User: The target is the type IV toxin-antitoxin system AbiEi family antitoxin domain-containing protein from Oceanisphaera sediminis.

Target sequence: MKSNGERILAYAEQRKQFTPQDVRDELDIPHTSISGAIGQLVHSGELMVIEKGVYRAMNRKIKRELERLVLFGKAGRVA

Starting nanobody, numbered sequentially: QVQLVETGGGSVQAGDSLTLSCAASERTFSLIGMGWYRQVPGKEREPVAALNTFLGTTNYADSVEGRFTISRDNAKNTMYLRMSSLKPEDTAVYYCAAFYLNDNDRIYTYWGQGTQVTVSS

Predicted starting complex, target first:
């Protein structure tokens, strides 16, 4: 029972980048639901916007490094 | 090239408030975090406050928590540091920093030129 967001994220993790059109072409998700699902994943930090209409999965190593910078060197040990 | 412009520094008295601003020249999605650091002559630059630009999460050094607030204007690529209940110990040069992600999945840090904050008793 995967949500549309979970399906999109799994798809995104196998690619360098993607567009909403790629999701429509590759996944059986209603066109009207795609933008909302991508937006939720961006808001949650699981996707990032590369440029208008182009997205990628947030790399775990990048997320961890950014957290370390924001947490002043404590990321990944206490959180 | 990313350029950071700090404004808002100055001389104030203990207990006063002051707001610093930092404008980043790049309005790209590759800006993934920002922060404020400060340095007293003869000491290492120390972190003050930082934020994650895509999640909006924030963090503060213990010495300023409850007195300082970091925020961002999403429309302008501008970060602010509202400093209240200022103490002489807050006297320092304040630098903004911006964290950018490049195409090789590396985070680069860009620094402003610094703005002096002086708090008198």
């Amino acid at each position: 029972m995967k949500s549309n967001g979970e399906r999109i994220l799994a798809y995104a993790e196998q690619r360098k980048q993607f567009t909403p059109q790629d999701v429509r072409d590759e996944l059986d998700i209603p066109h009207t639901s795609i933008s909302g699902a991508i937006g939720q994943l961006v808001h949650s930090g699981e996707l990032m916007v590369i440029e208008k209409g182009v997205y990628r999965a947030m790399n775990r190593k990048i997320k961890r490094e950014l957290e370390r910078l924001v947490l002043f060197g404590k990321a990944g040990r206490v959180a | 090239q990313v350029q950071l412009v700090e404004t808002g520094g100055g001389s104030v008295q203990a207990g006063d408030s002051l707001t610093l601003s930092c404008a980043a020249s790049e309005r790209t999605f590759s800006l993934i975090g920002m922060g404020w650091y400060r340095q007293v002559p003869g000491k290492e630059r120390e972190p003050v406050a930082a934020l994650n630009t895509f999640l909006g999460t924030t963090n503060y050094a213990d010495s300023v928590e409850g007195r300082f607030t970091i925020s961002r204007d999403n429309a302008k690529n501008t970060m602010y540091l509202r400093m209240s209940s200022l103490k002489p110990e807050d006297t320092a040069v304040y630098y903004c920093a911006a964290f950018y992600l490049n195409d090789n999945d590396r985070i680069y840090t860009y620094w402003g030129q610094g703005t002096q904050v002086t708090v008198s008793s």

Model: All structures and binding effects here are computed, not measured.

User: Binder Ala50 in CDR2 contacts target Val70 and Phe72, while binder Leu51 grazes Val70. What about Ala50 to Lys with Leu51 to Phe?

Model: The variant ranks about level, so the starting design remains the reference. In a shifted pose, Lys50 hydrogen-bonds to the target's Leu69 backbone, and both new residues reach Leu71. Gains and losses elsewhere may cancel.

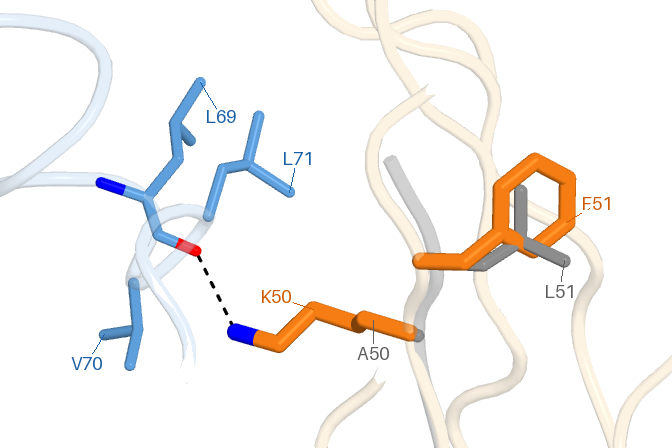
Ala50 to Lys and Leu51 to Phe near target Leu69, Val70 and Leu71, with the old binder overlaid on the new pose (old side chains gray, new orange, target blue). Dashes in these pictures mark polar contacts in a single prediction; only those that persist from model to model count as bonds in the text.

User: Binder Leu55 rests against target Ser44. What does Leu55 to Ile do?

Model: Predicted affinity is essentially unchanged, and the reference stays. Ile55 only brushes target His43, Ser44 and Gly45, suggesting that the original contact matters little.

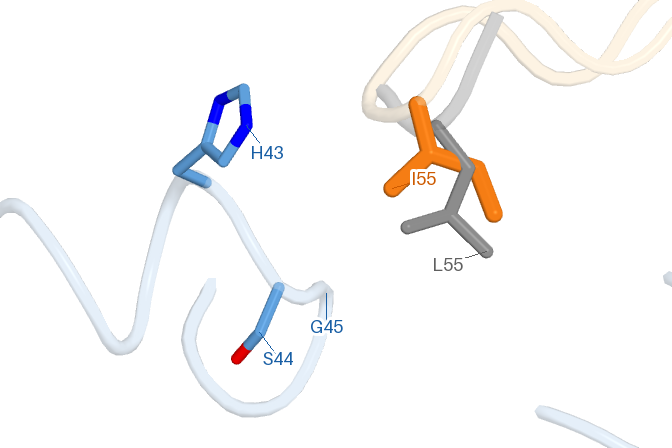
Leu55 to Ile beside target His43, Ser44 and Gly45.

User: In CDR3, Phe99 and Ile107 both contact target Leu66 and Leu69, and Ile107 also meets Glu65. What about Phe99 to Arg with Ile107 to Gln?

Model: This is predicted to destabilize the complex greatly, and no reliable pose emerges. Charged and polar groups probably suit these greasy helical leucines poorly, though either edit could be responsible.

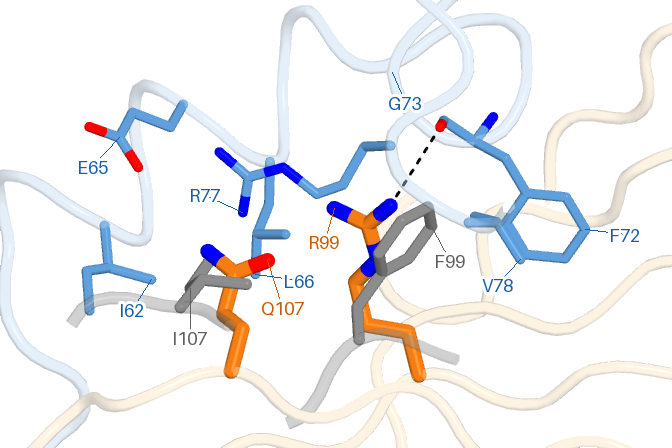
Phe99 to Arg and Ile107 to Gln, with target residues including Ile62, Glu65 and Leu66.

User: Phe29 in CDR1 lies against target Val49, Ile50 and Glu51. Suppose Phe29 to Leu accompanies Phe99 to Asn, at that leucine contact?

Model: The variant ranks lower, and its placement is uncertain. Losing hydrophobic cover at binder position 99 is a plausible cause, but the edits cannot be separated.

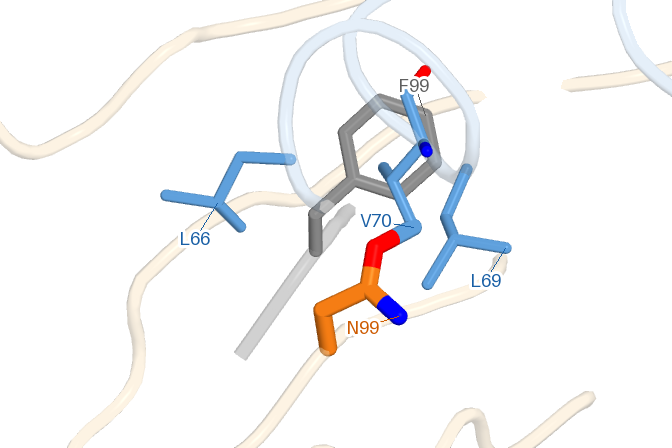
Phe99 to Asn near target Leu66, Leu69 and Val70.

User: Binder Ile32 contacts target Leu66, which binder Gly33 just reaches. How do Ile32 to Thr and Gly33 to Asp fare?

Model: Together they are expected to reduce affinity, with no dependable pose. Burying a hydroxyl or a charge against leucine may cost hydration without supplying a bonding partner.

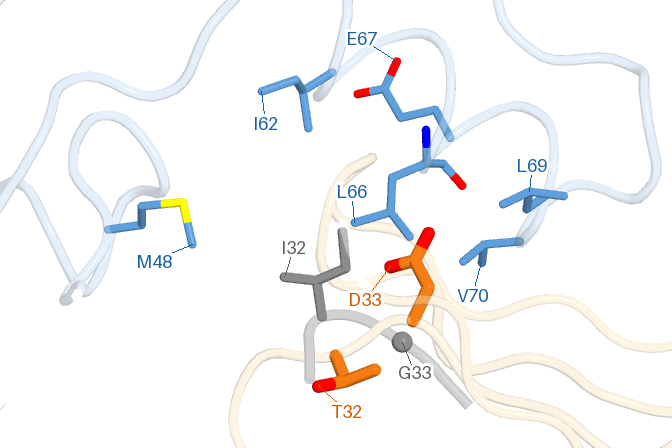
Ile32 to Thr and Gly33 to Asp, overlaid on the earlier pose near target Met48, Leu66 and Leu69.

User: What about Phe29 to Ile alone, where the ring meets target Val49, Ile50 and Glu51?

Model: The ranking hardly moves, so the edit is not kept. Ile29 touches the same strand residues, so an aromatic ring seems dispensable in this pose.

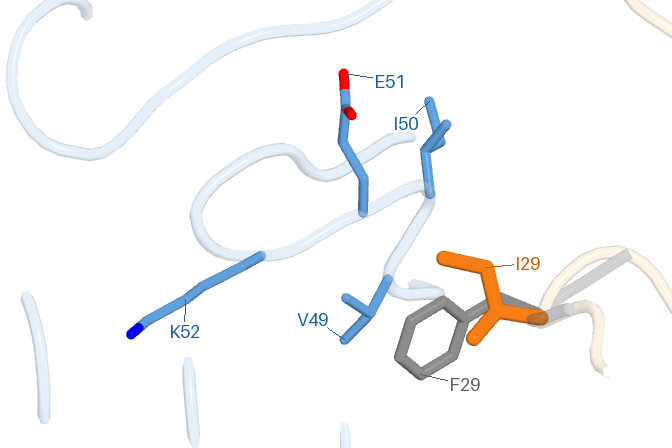
Phe29 to Ile beside target Val49, Ile50, Glu51 and Lys52.

User: Binder Asn59 hydrogen-bonds to the target's Val70 backbone and contacts Val70, Leu71 and Phe72. Does Asn59 to Ile suit those neighbors?

Model: It is predicted to destabilize the complex, leaving the pose unresolved. Despite the hydrophobic surroundings, the amide's hydrogen bond probably matters, and isoleucine's side chain cannot replace it.

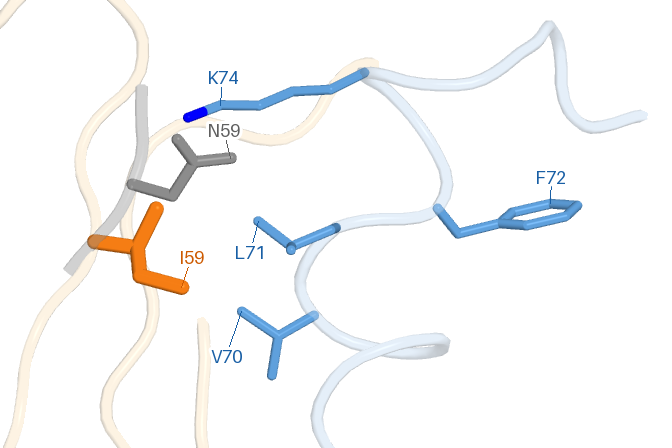
Asn59 to Ile near target Val70, Leu71, Phe72 and Lys74.

User: Binder Asp105 forms a salt bridge with target Arg56 and touches Ile62. What happens with Asp105 to Tyr?

Model: Expected affinity falls sharply, and the binder cannot be placed reliably. The likely cost is losing the negative charge opposite the arginine.

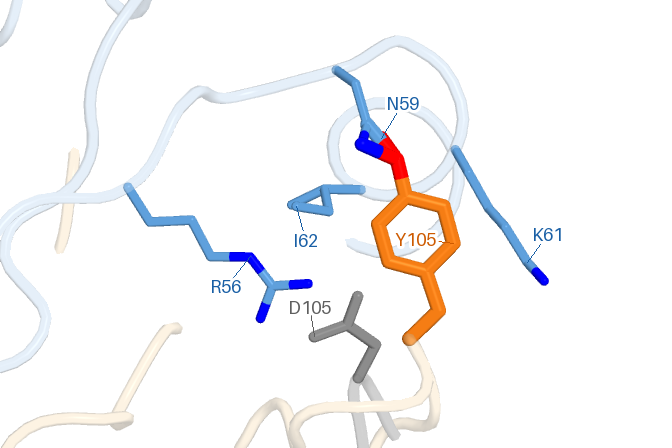
Asp105 to Tyr near target Arg56, Asn59, Lys61 and Ile62.

User: Binder Ser30 has no lasting target contact, and Ile32 meets target Leu66. What about Ser30 to Gly with Ile32 to Val?

Model: The variant ranks far higher and becomes the reference. The pose shifts, Gly30 forms a backbone-to-backbone hydrogen bond with target Ile50, and Val32 contacts Met48 as well as Leu66. Binder Phe54 also gains target Met48 and Val49. Smaller side chains may let CDR1 settle against the strand, though neither edit is isolated.

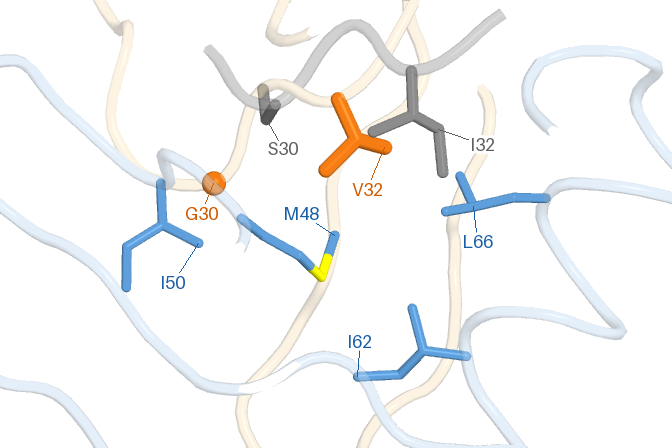
Ser30 to Gly and Ile32 to Val among target Met48, Ile50, Ile62 and Leu66.

User: Binder Phe29 now contacts target Ile50 and Glu51, with a backbone hydrogen bond to the latter, and binder Asp103 makes one to target Lys16. What about Phe29 to Leu with Asp103 to Glu?

Model: The pair is expected to reduce affinity substantially. Leu29 keeps the packing but not the hydrogen bond, and Glu103 merely grazes target Arg56. The shifted pose also loses the bond from binder Gly30 to target Ile50, so these conservative edits may disturb backbone alignment.

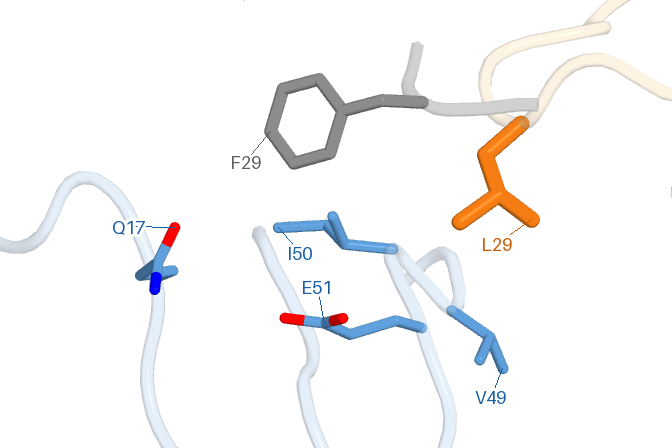
Phe29 to Leu near target Gln17, Val49, Ile50 and Glu51.

User: Binder Asn52 hydrogen-bonds to the target's Leu71 backbone, and binder Phe54 contacts Met48, Val49, Met58 and Leu66. How about Asn52 to Ser with Phe54 to Leu?

Model: This ranks far below the reference. Ser52 touches target Leu66, while Leu54 meets Gly45 and Met58. The pose moves, and binder Gly30 again loses its backbone bond, which may explain the drop without showing which edit causes it.

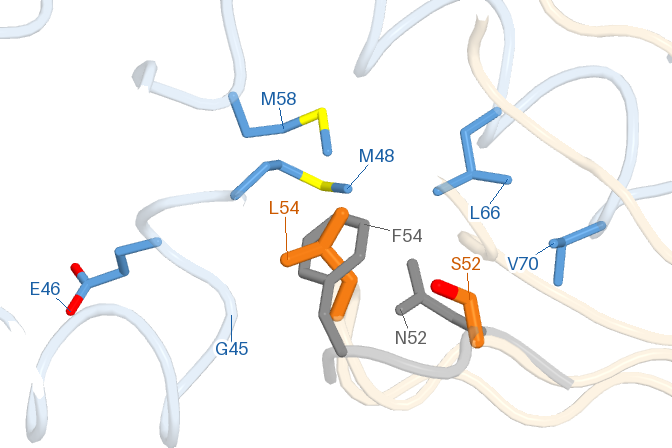
Asn52 to Ser and Phe54 to Leu near target Gly45, Met58 and Leu66, with the old binder overlaid on the new pose.

User: Besides its salt bridge to target Arg56, binder Asp105 now hydrogen-bonds to target Asn59 and contacts Lys61 and Ile62. What does Asp105 to Leu do?

Model: It is predicted to destabilize the complex severely, with no trustworthy pose. Leucine, like tyrosine, is uncharged, which strengthens the case for a carboxylate here.

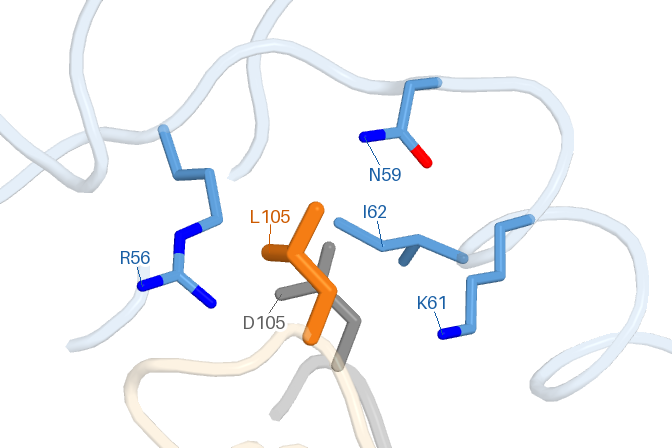
Asp105 to Leu near target Arg56, Asn59, Lys61 and Ile62.

User: Binder Gly30 pairs with the backbone of target Ile50. What about Gly30 to Phe?

Model: The variant ranks much lower. Phe30 lies against target Met48, Val49 and Ile50, but the backbone bond disappears, and binder Phe29 loses Ile50 and Glu51 as the pose shifts. The ring probably pushes the loop out of position.

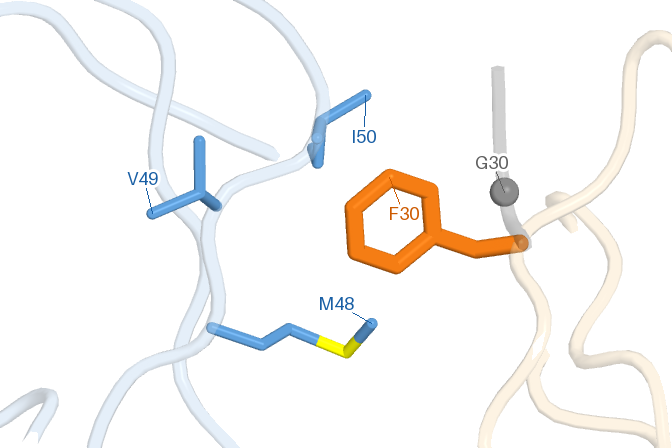
Gly30 to Phe beside target Met48, Val49 and Ile50.

User: Binder Phe54 covers target Met48, Val49, Met58 and Leu66. What happens with Phe54 to Ala?

Model: It is expected to enhance affinity, and this variant becomes the reference. Ala54 retains Met48 and forms a backbone-to-backbone hydrogen bond with Val49. Binder Asn52 now packs against target Leu66 and Val70, and binder Leu55 against Met58. Alanine may allow a closer approach to the strand than phenylalanine or leucine.

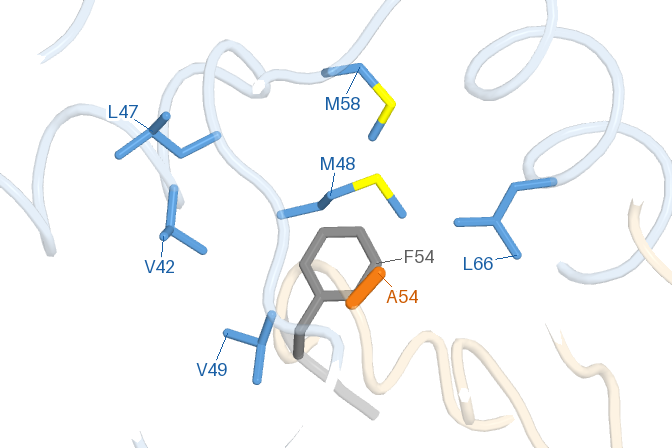
Phe54 to Ala, with target residues including Met48, Val49, Met58 and Leu66.

User: Binder Val32 contacts target Met48 and Leu66, and binder Phe99 contacts Leu69 and Val70. What about Val32 to Ile with Phe99 to Ala?

Model: A large destabilization of the complex is predicted. Ile32 keeps the same partners, but Ala99 has no stable contact, and binder Asn59 loses its bond to target Val70. The missing ring is the likelier cause, although position 99 is never edited alone.

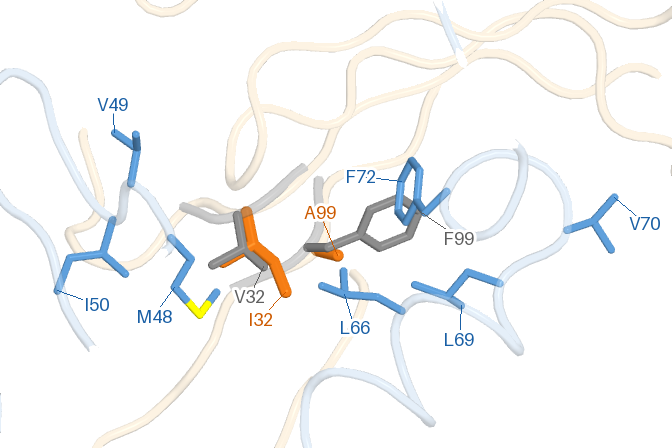
Val32 to Ile and Phe99 to Ala, with target residues including Met48, Leu66, Leu69 and Val70.

User: Binder Thr28 skims target Ile50 and Glu51, while Asn52 sits against Leu66 and Val70. How do Thr28 to Asp and Asn52 to Phe fare?

Model: They are expected to reduce affinity greatly. Asp28 remains peripheral, and Phe52 contacts target Leu69 and Val70. Binder Tyr37 loses its hydrogen bond to the Leu69 backbone, and Val32 loses target Met48. Crowding by the ring could be responsible, as could a negative charge near Glu51.

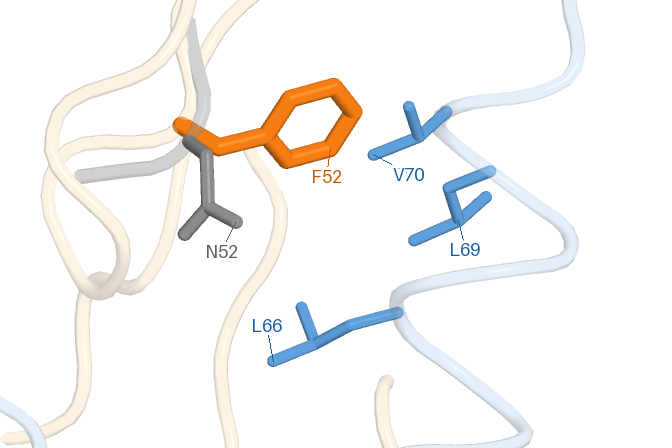
Asn52 to Phe near target Leu66, Leu69 and Val70.

User: Which design is best overall?

Model: The one carrying Ser30 to Gly, Ile32 to Val and Phe54 to Ala ranks far above the start, with a confidently modelled interface.

Final sequence: QVQLVETGGGSVQAGDSLTLSCAASERTFGLVGMGWYRQVPGKEREPVAALNTALGTTNYADSVEGRFTISRDNAKNTMYLRMSSLKPEDTAVYYCAAFYLNDNDRIYTYWGQGTQVTVSS

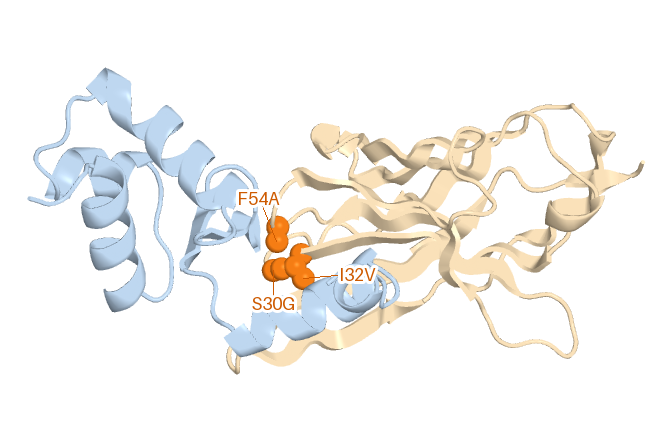
The final complex, target pale blue and binder pale orange, with side chains that differ from the start as orange spheres.

User: What does this target want from a binder?

Model: The predictions favor small residues at binder positions 30 and 54, whose backbones pair with target Ile50 and Val49, with Phe29 alongside Glu51. They favor hydrophobic side chains at binder positions 32, 99 and 107 over the patch around target Leu66 and Leu69, though that evidence comes from paired edits. Binder Asp105 supplies the favored charge opposite target Arg56, and binder Asn59 an amide for the Val70 backbone.

They disfavor bulk at position 30, polar groups against the leucines, and hydrophobic replacements for those polar anchors. Added side-chain packing appears a poor trade if it breaks the backbone pairing.